Engineer: The target is a putative restriction endonuclease domain-containing protein from a Deltaproteobacteria bacterium, possibly just one domain: MNWEEACAAPSLLNLPYKIELNEWGTIMMSPVSLQHSYYAKEIGILLEEFLEGGFSLLEAAVETTKGTRVPDVAWFTREHWQKNKGNFAASTAPMICVEVLSPSNAWGEMEEKKALFFAAGAEEVWVCVPDGKMRFFTTNGEIKKSEIAPGFPLEIILD

The starting minibinder has 63 residues: GEVVESAEITLADGRVVPLDNDVFPGARFTLNDDGTVTIEAPDMTLIARQDGDPVLLRRASEQ

Predicted starting complex, target first:
């Protein structure tokens, strides 16, 4: 199954899952809680507060070497958006890709997704852990704060 | 993994989402060692992740 077909599949509508595809076209379903949605929304708002020349998108699908993967939040430059807005998924990763983890996420899956987003062209990959703390990564490893958005908070408050 | 007739996925907010033939007609369910559930439906294959320990709702009667 390809991404356009998955987006059109009636059986996948209205489930409390984020869907992704692996390299064999298998649908990967990840549960989405209210807390997950809150962190994703707040990160999107904050991205637009600290950055200019683009905007944040939620669940913006990205083509990767191992299927279609969907960062929970992404920062698109206006130019990158103009190039991709007619597609079901971006052909290269947005500048910043953000994953919001649930309490039981397997760390190996997160390491793979980070590598795939970097290979697709992301400059930074961020991870929001279940207590709201932010971790920032480049291709060279973890950094203490974003180099793209150095004022971005190190913790998202669940209010 | 273990073939089951149904499973459920527990969300981080405590909601429970059943995975059965009402949701995926004609599907076969396998509970994997890593806590995911493989769903093999006639028209698609899916892997469902969950936020808590998987709960075996009902064993398959394949004995």
């Amino acid at each position: 199954m390809n991404w356009e077909e998955a987006c059109a599949a009636p059986s996948l509508l209205n489930l409390p899952y984020k869907i992704e595809l692996n390299e064999w076209g298998t649908i990967m379903m990840s549960p989405v809680s209210l807390q997950h949605s809150y962190y994703a929304k707040e990160i999107g708002i904050l991205l637009e507060e600290f950055l200019e020349g683009g905007f944040s998108l939620l669940e913006a699908a990205v083509e990767t070497t191992k299927g279609t993967r969907v960062p929970d939040v992404a920062w698109f430059t206006r130019e990158h958006w103009q190039k991709n807005k007619g597609n079901f998924a971006a052909s290269t990763a947005p500048m910043i890709c953000v994953e919001v983890l649930s309490p039981s996420n397997a760390w190996g899956e997160m390491e793979e997704k980070k590598a795939l987003f970097f290979a697709a062209g992301a400059e930074e990959v961020w991870v929001c852990v279940p207590d709201g703390k932010m971790r920032f990564f480049t291709t060279n490893g973890e950094i203490k704060k974003s180099e793209i958005a150095p004022g971005f908070p190190l913790e998202i408050i669940l209010d | 993994g273990e073939v089951v007739e149904s499973a459920e996925i527990t969300l981080a907010d405590g909601r429970v989402v059943p995975l059965d033939n009402d949701v995926f007609p004609g599907a076969r369910f396998t509970l994997n060692d890593d806590g995911t559930v493989t769903i093999e439906a006639p028209d698609m294959t899916l892997i469902a992740r969950q936020d808590g320990d998987p709960v075996l709702l009902r064993r398959a009667s394949e004995q």

Where do they meet?

Analyst: Every structure and binding effect here is computed, not measured. The binder's fifth strand pairs with a target strand, with T45, I47 and R49 making backbone hydrogen bonds to target I27 and M29. Binder M44, L46 and A48 cover the side chains there, and R49 forms a salt bridge with target E109. Nearby, binder I9, L11 and V17 lie against the target's P16 and Y17 patch.

Engineer: With that design as the reference, what does R15->W + L46->M do?

Analyst: Predicted binding is weaker. Binder R15 originally hydrogen-bonds to the backbone of target V32, while L46 rests on target I27 and M29. The mutant cannot be placed reliably, so its contacts offer no explanation.

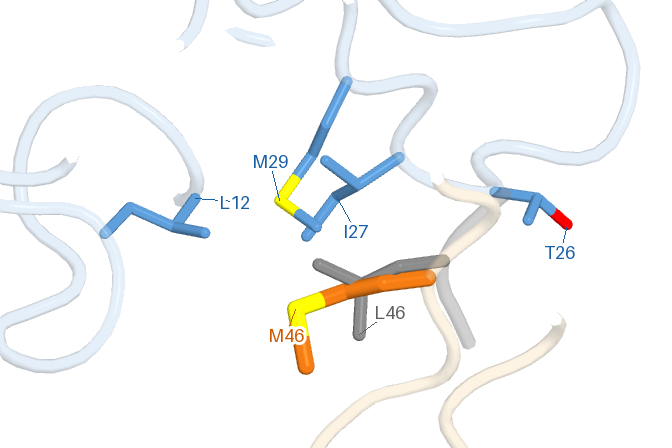
Binder L46->M beside target L12, I27 and M29, with the old side chain gray, the new one orange and target residues blue. These views use one predicted model apiece and draw its polar contacts as dashes; the discussion ignores those that don't recur across predictions.

Engineer: And V17->T + M44->Q?

Analyst: The calculation disfavors it. Binder V17 normally meets target P16 and Y17, and M44 meets target M1 and I27. Polar replacements probably suit these greasy surfaces less well, though the mutant's position is uncertain.

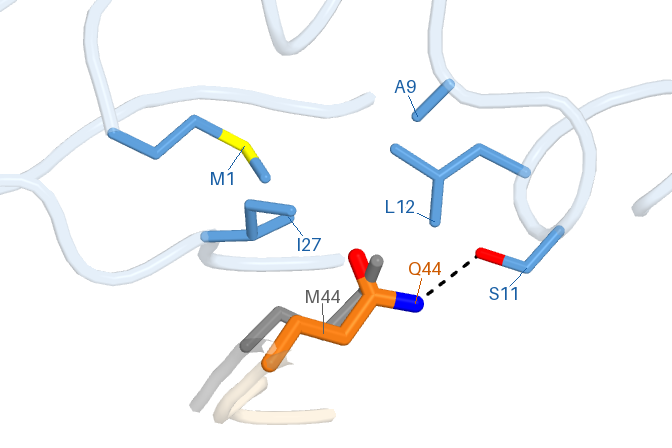
Binder M44->Q near target M1, L12 and I27.

Engineer: What about L19->Y + A48->H + R49->N?

Analyst: The predicted effect is negative, with no dependable complex. In the reference, binder L19 grazes target Y17 and A48 touches target M29. Larger rings might crowd those spots, and asparagine cannot reproduce R49's salt bridge to target E109.

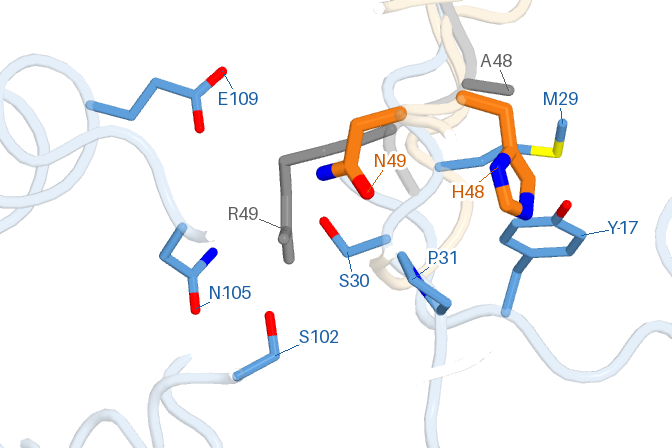
Binder R49->N + A48->H, overlaid on the reference pose, near target M29, P31 and E109.

Engineer: How does D43->V + L46->K fare?

Analyst: It is predicted to be deleterious. Binder D43 only brushes target M1, so I suspect the lysine, which would bring charge onto hydrophobic target I27 and M29. The new contacts are too uncertain to confirm that.

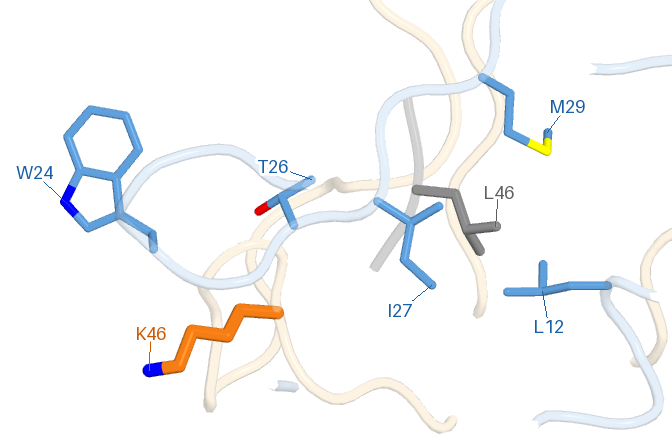
Binder L46->K, superimposed on the reference pose, beside target L12, I27 and M29.

Engineer: And I9->D + L46->K?

Analyst: This mutant is disfavored too, and has no trustworthy placement. Binder I9 ordinarily leans on target Y17, so both mutations put charge at nonpolar contacts. Lysine recurs, but never appears alone.

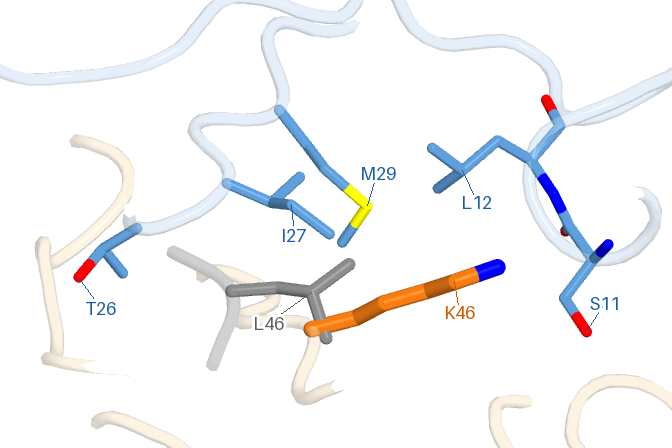
Binder L46->K with target T26, I27 and M29.

Engineer: What happens with D13->N + M44->Q + A48->I?

Analyst: Binding is predicted to weaken. These binder positions originally touch target S33, M1 with I27, and M29, respectively. Losing methionine's hydrophobic contact or crowding the alanine site could matter, but the mutant's arrangement is unresolved.

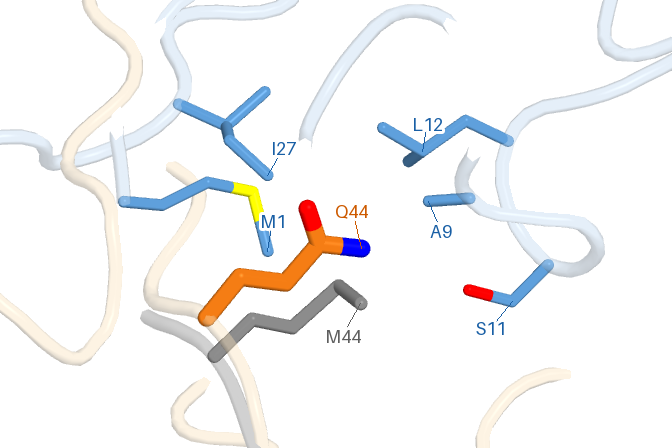
Binder M44->Q, laid over the reference pose, near target M1 and I27.

Engineer: What of R15->S + L56->A?

Analyst: It is predicted to be neutral, and the reference stays. Serine loses the hydrogen bond to target V32, binder position 56 remains off the interface, and binder V23 settles against target L15. The V32 bond therefore looks dispensable here.

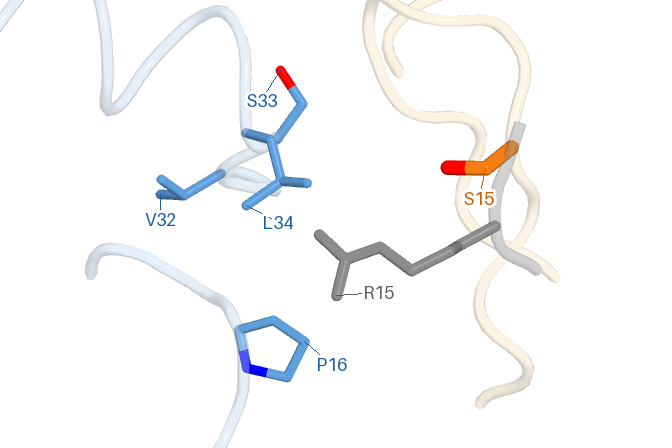
Binder R15->S near target P16, V32 and S33.

Engineer: How about D13->H + R49->H + D51->P?

Analyst: The calculation disfavors this combination and leaves its docking unclear. Histidine is unlikely to preserve binder R49's salt bridge, and proline lacks the groups D51 offers for hydrogen bonding near target S102 and S104. Binder D13's contact with target S33 may also change.

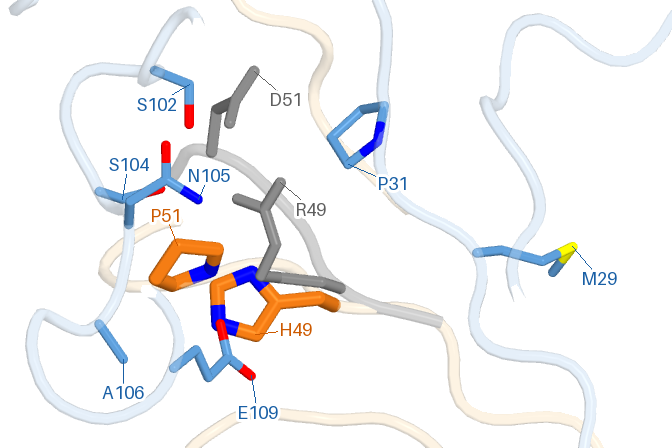
Binder R49->H + D51->P, overlaid on the reference pose, near target S102, S104 and E109.

Engineer: And D13->L + I47->V?

Analyst: Its predicted effect is negative. Binder D13 sits by polar target S33, and I47 lies on target T26. Valine could keep the backbone pairing while offering less surface, but without a reliable complex the cause stays open.

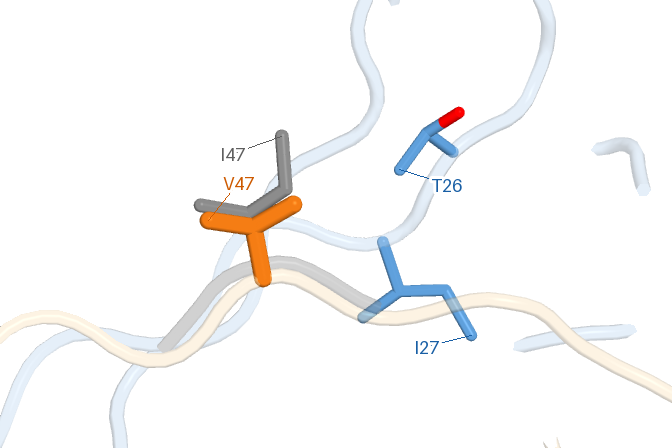
Binder I47->V beside target T26 and I27.

Engineer: What does I9->L + V23->R give?

Analyst: Predicted binding is stronger, and this becomes the reference. Leucine keeps the contact with target Y17. Where binder V23 hardly reaches target L15, arginine lies against target S11 and L15 and hydrogen-bonds to the target backbone at S11 and L13. Its reach and hydrogen-bond donors plausibly help, although the leucine may contribute.

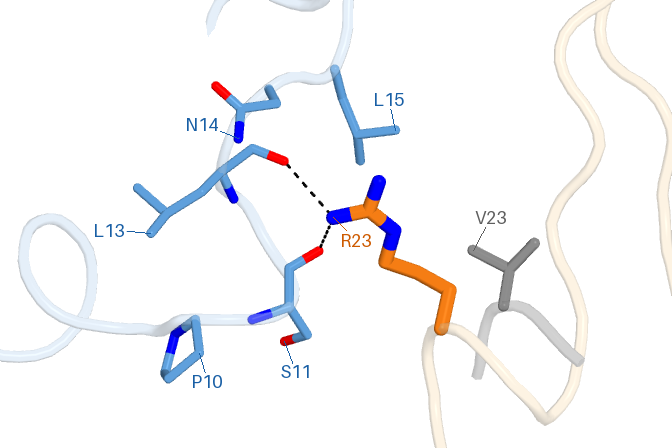
Binder V23->R beside target S11, L13 and L15.

Engineer: On that background, what about G1->S + V55->T?

Analyst: The pair is favored by the calculation and carries forward. Neither position has a lasting target contact before or after, so the contacts do not explain the gain.

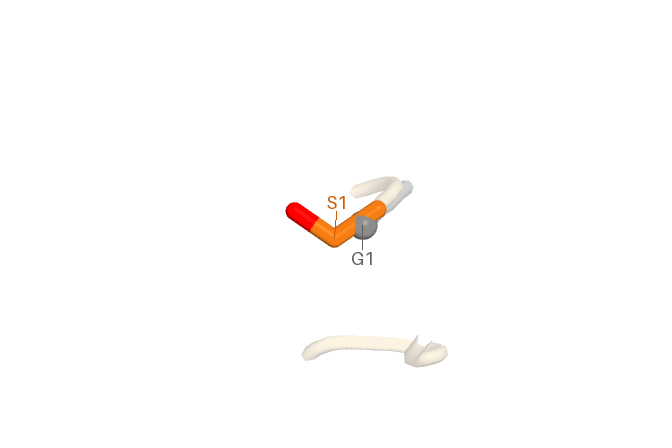
Binder G1->S, with no target residue close enough to draw.

Engineer: And Q50->N + P54->I?

Analyst: This is predicted to be beneficial, and both join the reference. Binder Q50 by now only skims target P31 and S104, and asparagine makes no persistent contact. Binder position 54 stays off the interface, while binder L11 loses a contact with target Y17. None of that accounts for the benefit.

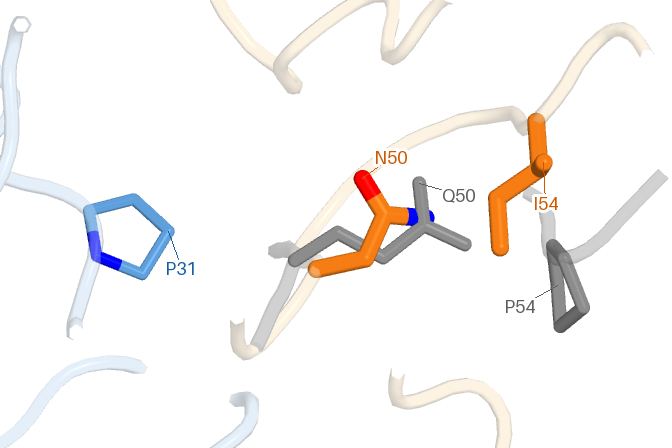
Binder Q50->N + P54->I with target P31.

Engineer: How does R23->Q + D43->N compare?

Analyst: Predicted binding is about the same, so the reference keeps R23 and D43. Glutamine still hydrogen-bonds to target S11, but gives up arginine's packing and its bond to target L13. Binder position 43 brushes target M1 either way. This suggests that positive charge is not essential at binder position 23.

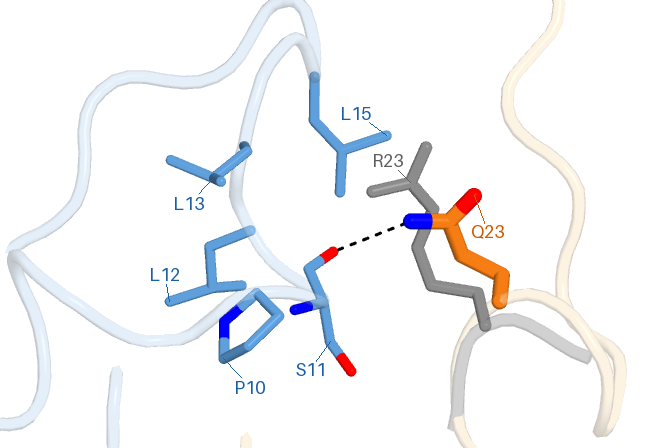
Binder R23->Q near target S11, L13 and L15.

Engineer: What about V17->R + R49->A?

Analyst: The predicted effect is strongly negative. Binder position 17 keeps target P16 but loses target Y17. Alanine retains the backbone bond to target M29, yet loses the contact with target P31 and the salt bridge to E109. Elsewhere, binder L19 gains target Y17 and binder R15 loses target P16. Backbone pairing apparently cannot make up for the lost side-chain contacts, though either mutation could dominate.

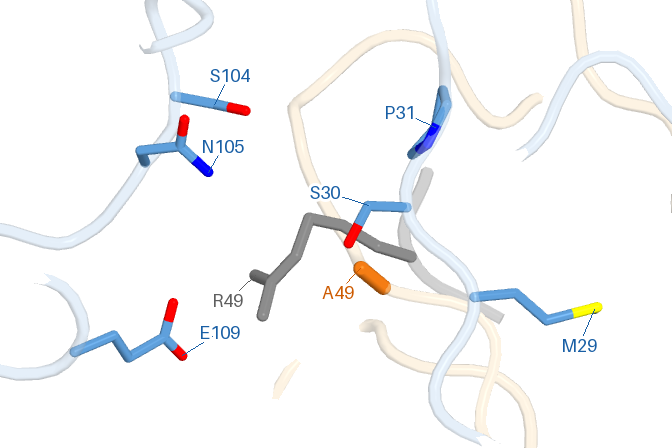
Binder R49->A near target M29, P31 and E109.

Engineer: And T45->L + L46->Q?

Analyst: Predicted binding is far weaker, with no credible placement. In the reference, binder T45 touches target T26 and pairs with the backbone of target I27, while L46 covers target I27 and M29. Glutamine probably matches that hydrophobic surface poorly. The methionine mutant is also disfavored, so leucine's shape may matter too, but every mutation there has a companion.

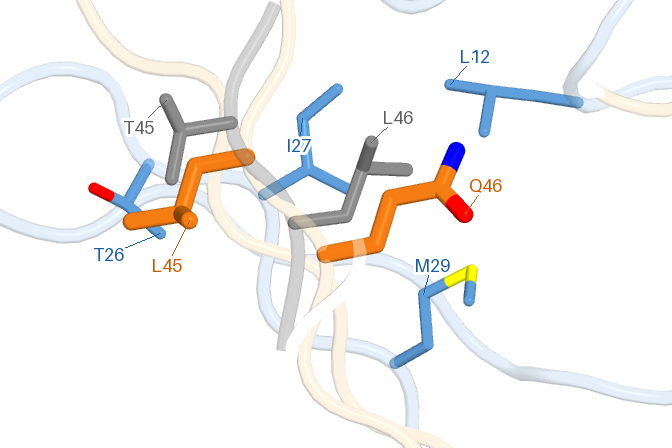
Binder L46->Q + T45->L, superimposed on the reference pose, beside target T26, I27 and M29.

Engineer: What does N21->R + L57->R + S61->D do?

Analyst: The predicted effect is positive, and all three are kept. None of these positions contacts the target steadily, before or after. Binder R49 gains a hydrogen bond from its backbone to target Y17, hinting at an indirect effect that cannot be assigned to one mutation.

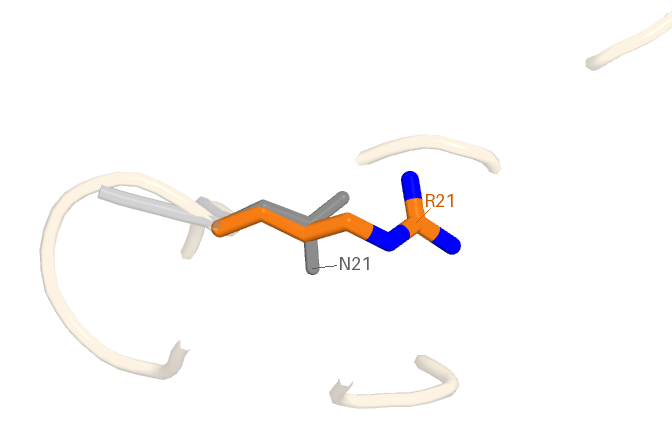
Binder N21->R, with no target residue near enough to show.

Engineer: Which design is best overall?

Analyst: The one carrying G1->S + I9->L + N21->R + V23->R + Q50->N + P54->I + V55->T + L57->R + S61->D. Its predicted binding is far stronger than the start's, and its interface is confidently modelled: SEVVESAELTLADGRVVPLDRDRFPGARFTLNDDGTVTIEAPDMTLIARNDGDITLRRRADEQ

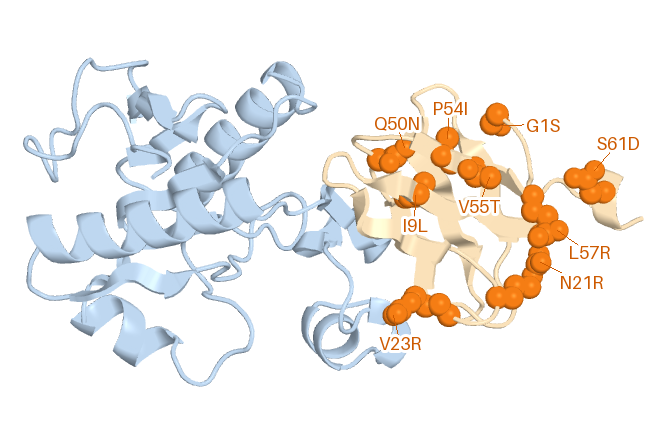
The final complex, with the target pale blue, the binder pale orange and side chains that differ from the start as orange spheres.

Engineer: So what does this target want from a binder?

Analyst: The predictions favor a strand that pairs with target I27 and M29 through binder positions 45, 47 and 49, supported by hydrophobic side chains: M44 on target M1 and I27, L46 on target L12, I27 and M29, and I47 on target T26. They favor arginine at 49, reaching target P31 and E109, and nonpolar L11 and V17 over target P16, Y17 and P31. At binder position 23, a long hydrogen-bonding side chain, arginine or glutamine, appears to suit the target backbone around S11.

They disfavor mutants that put polar or charged residues at binder positions 17, 44 or 46, or that replace R49, although each lesson is inferred from combined mutations. Binder R15 looks less essential, and positions outside the interface can improve predicted binding in ways the contacts do not reveal.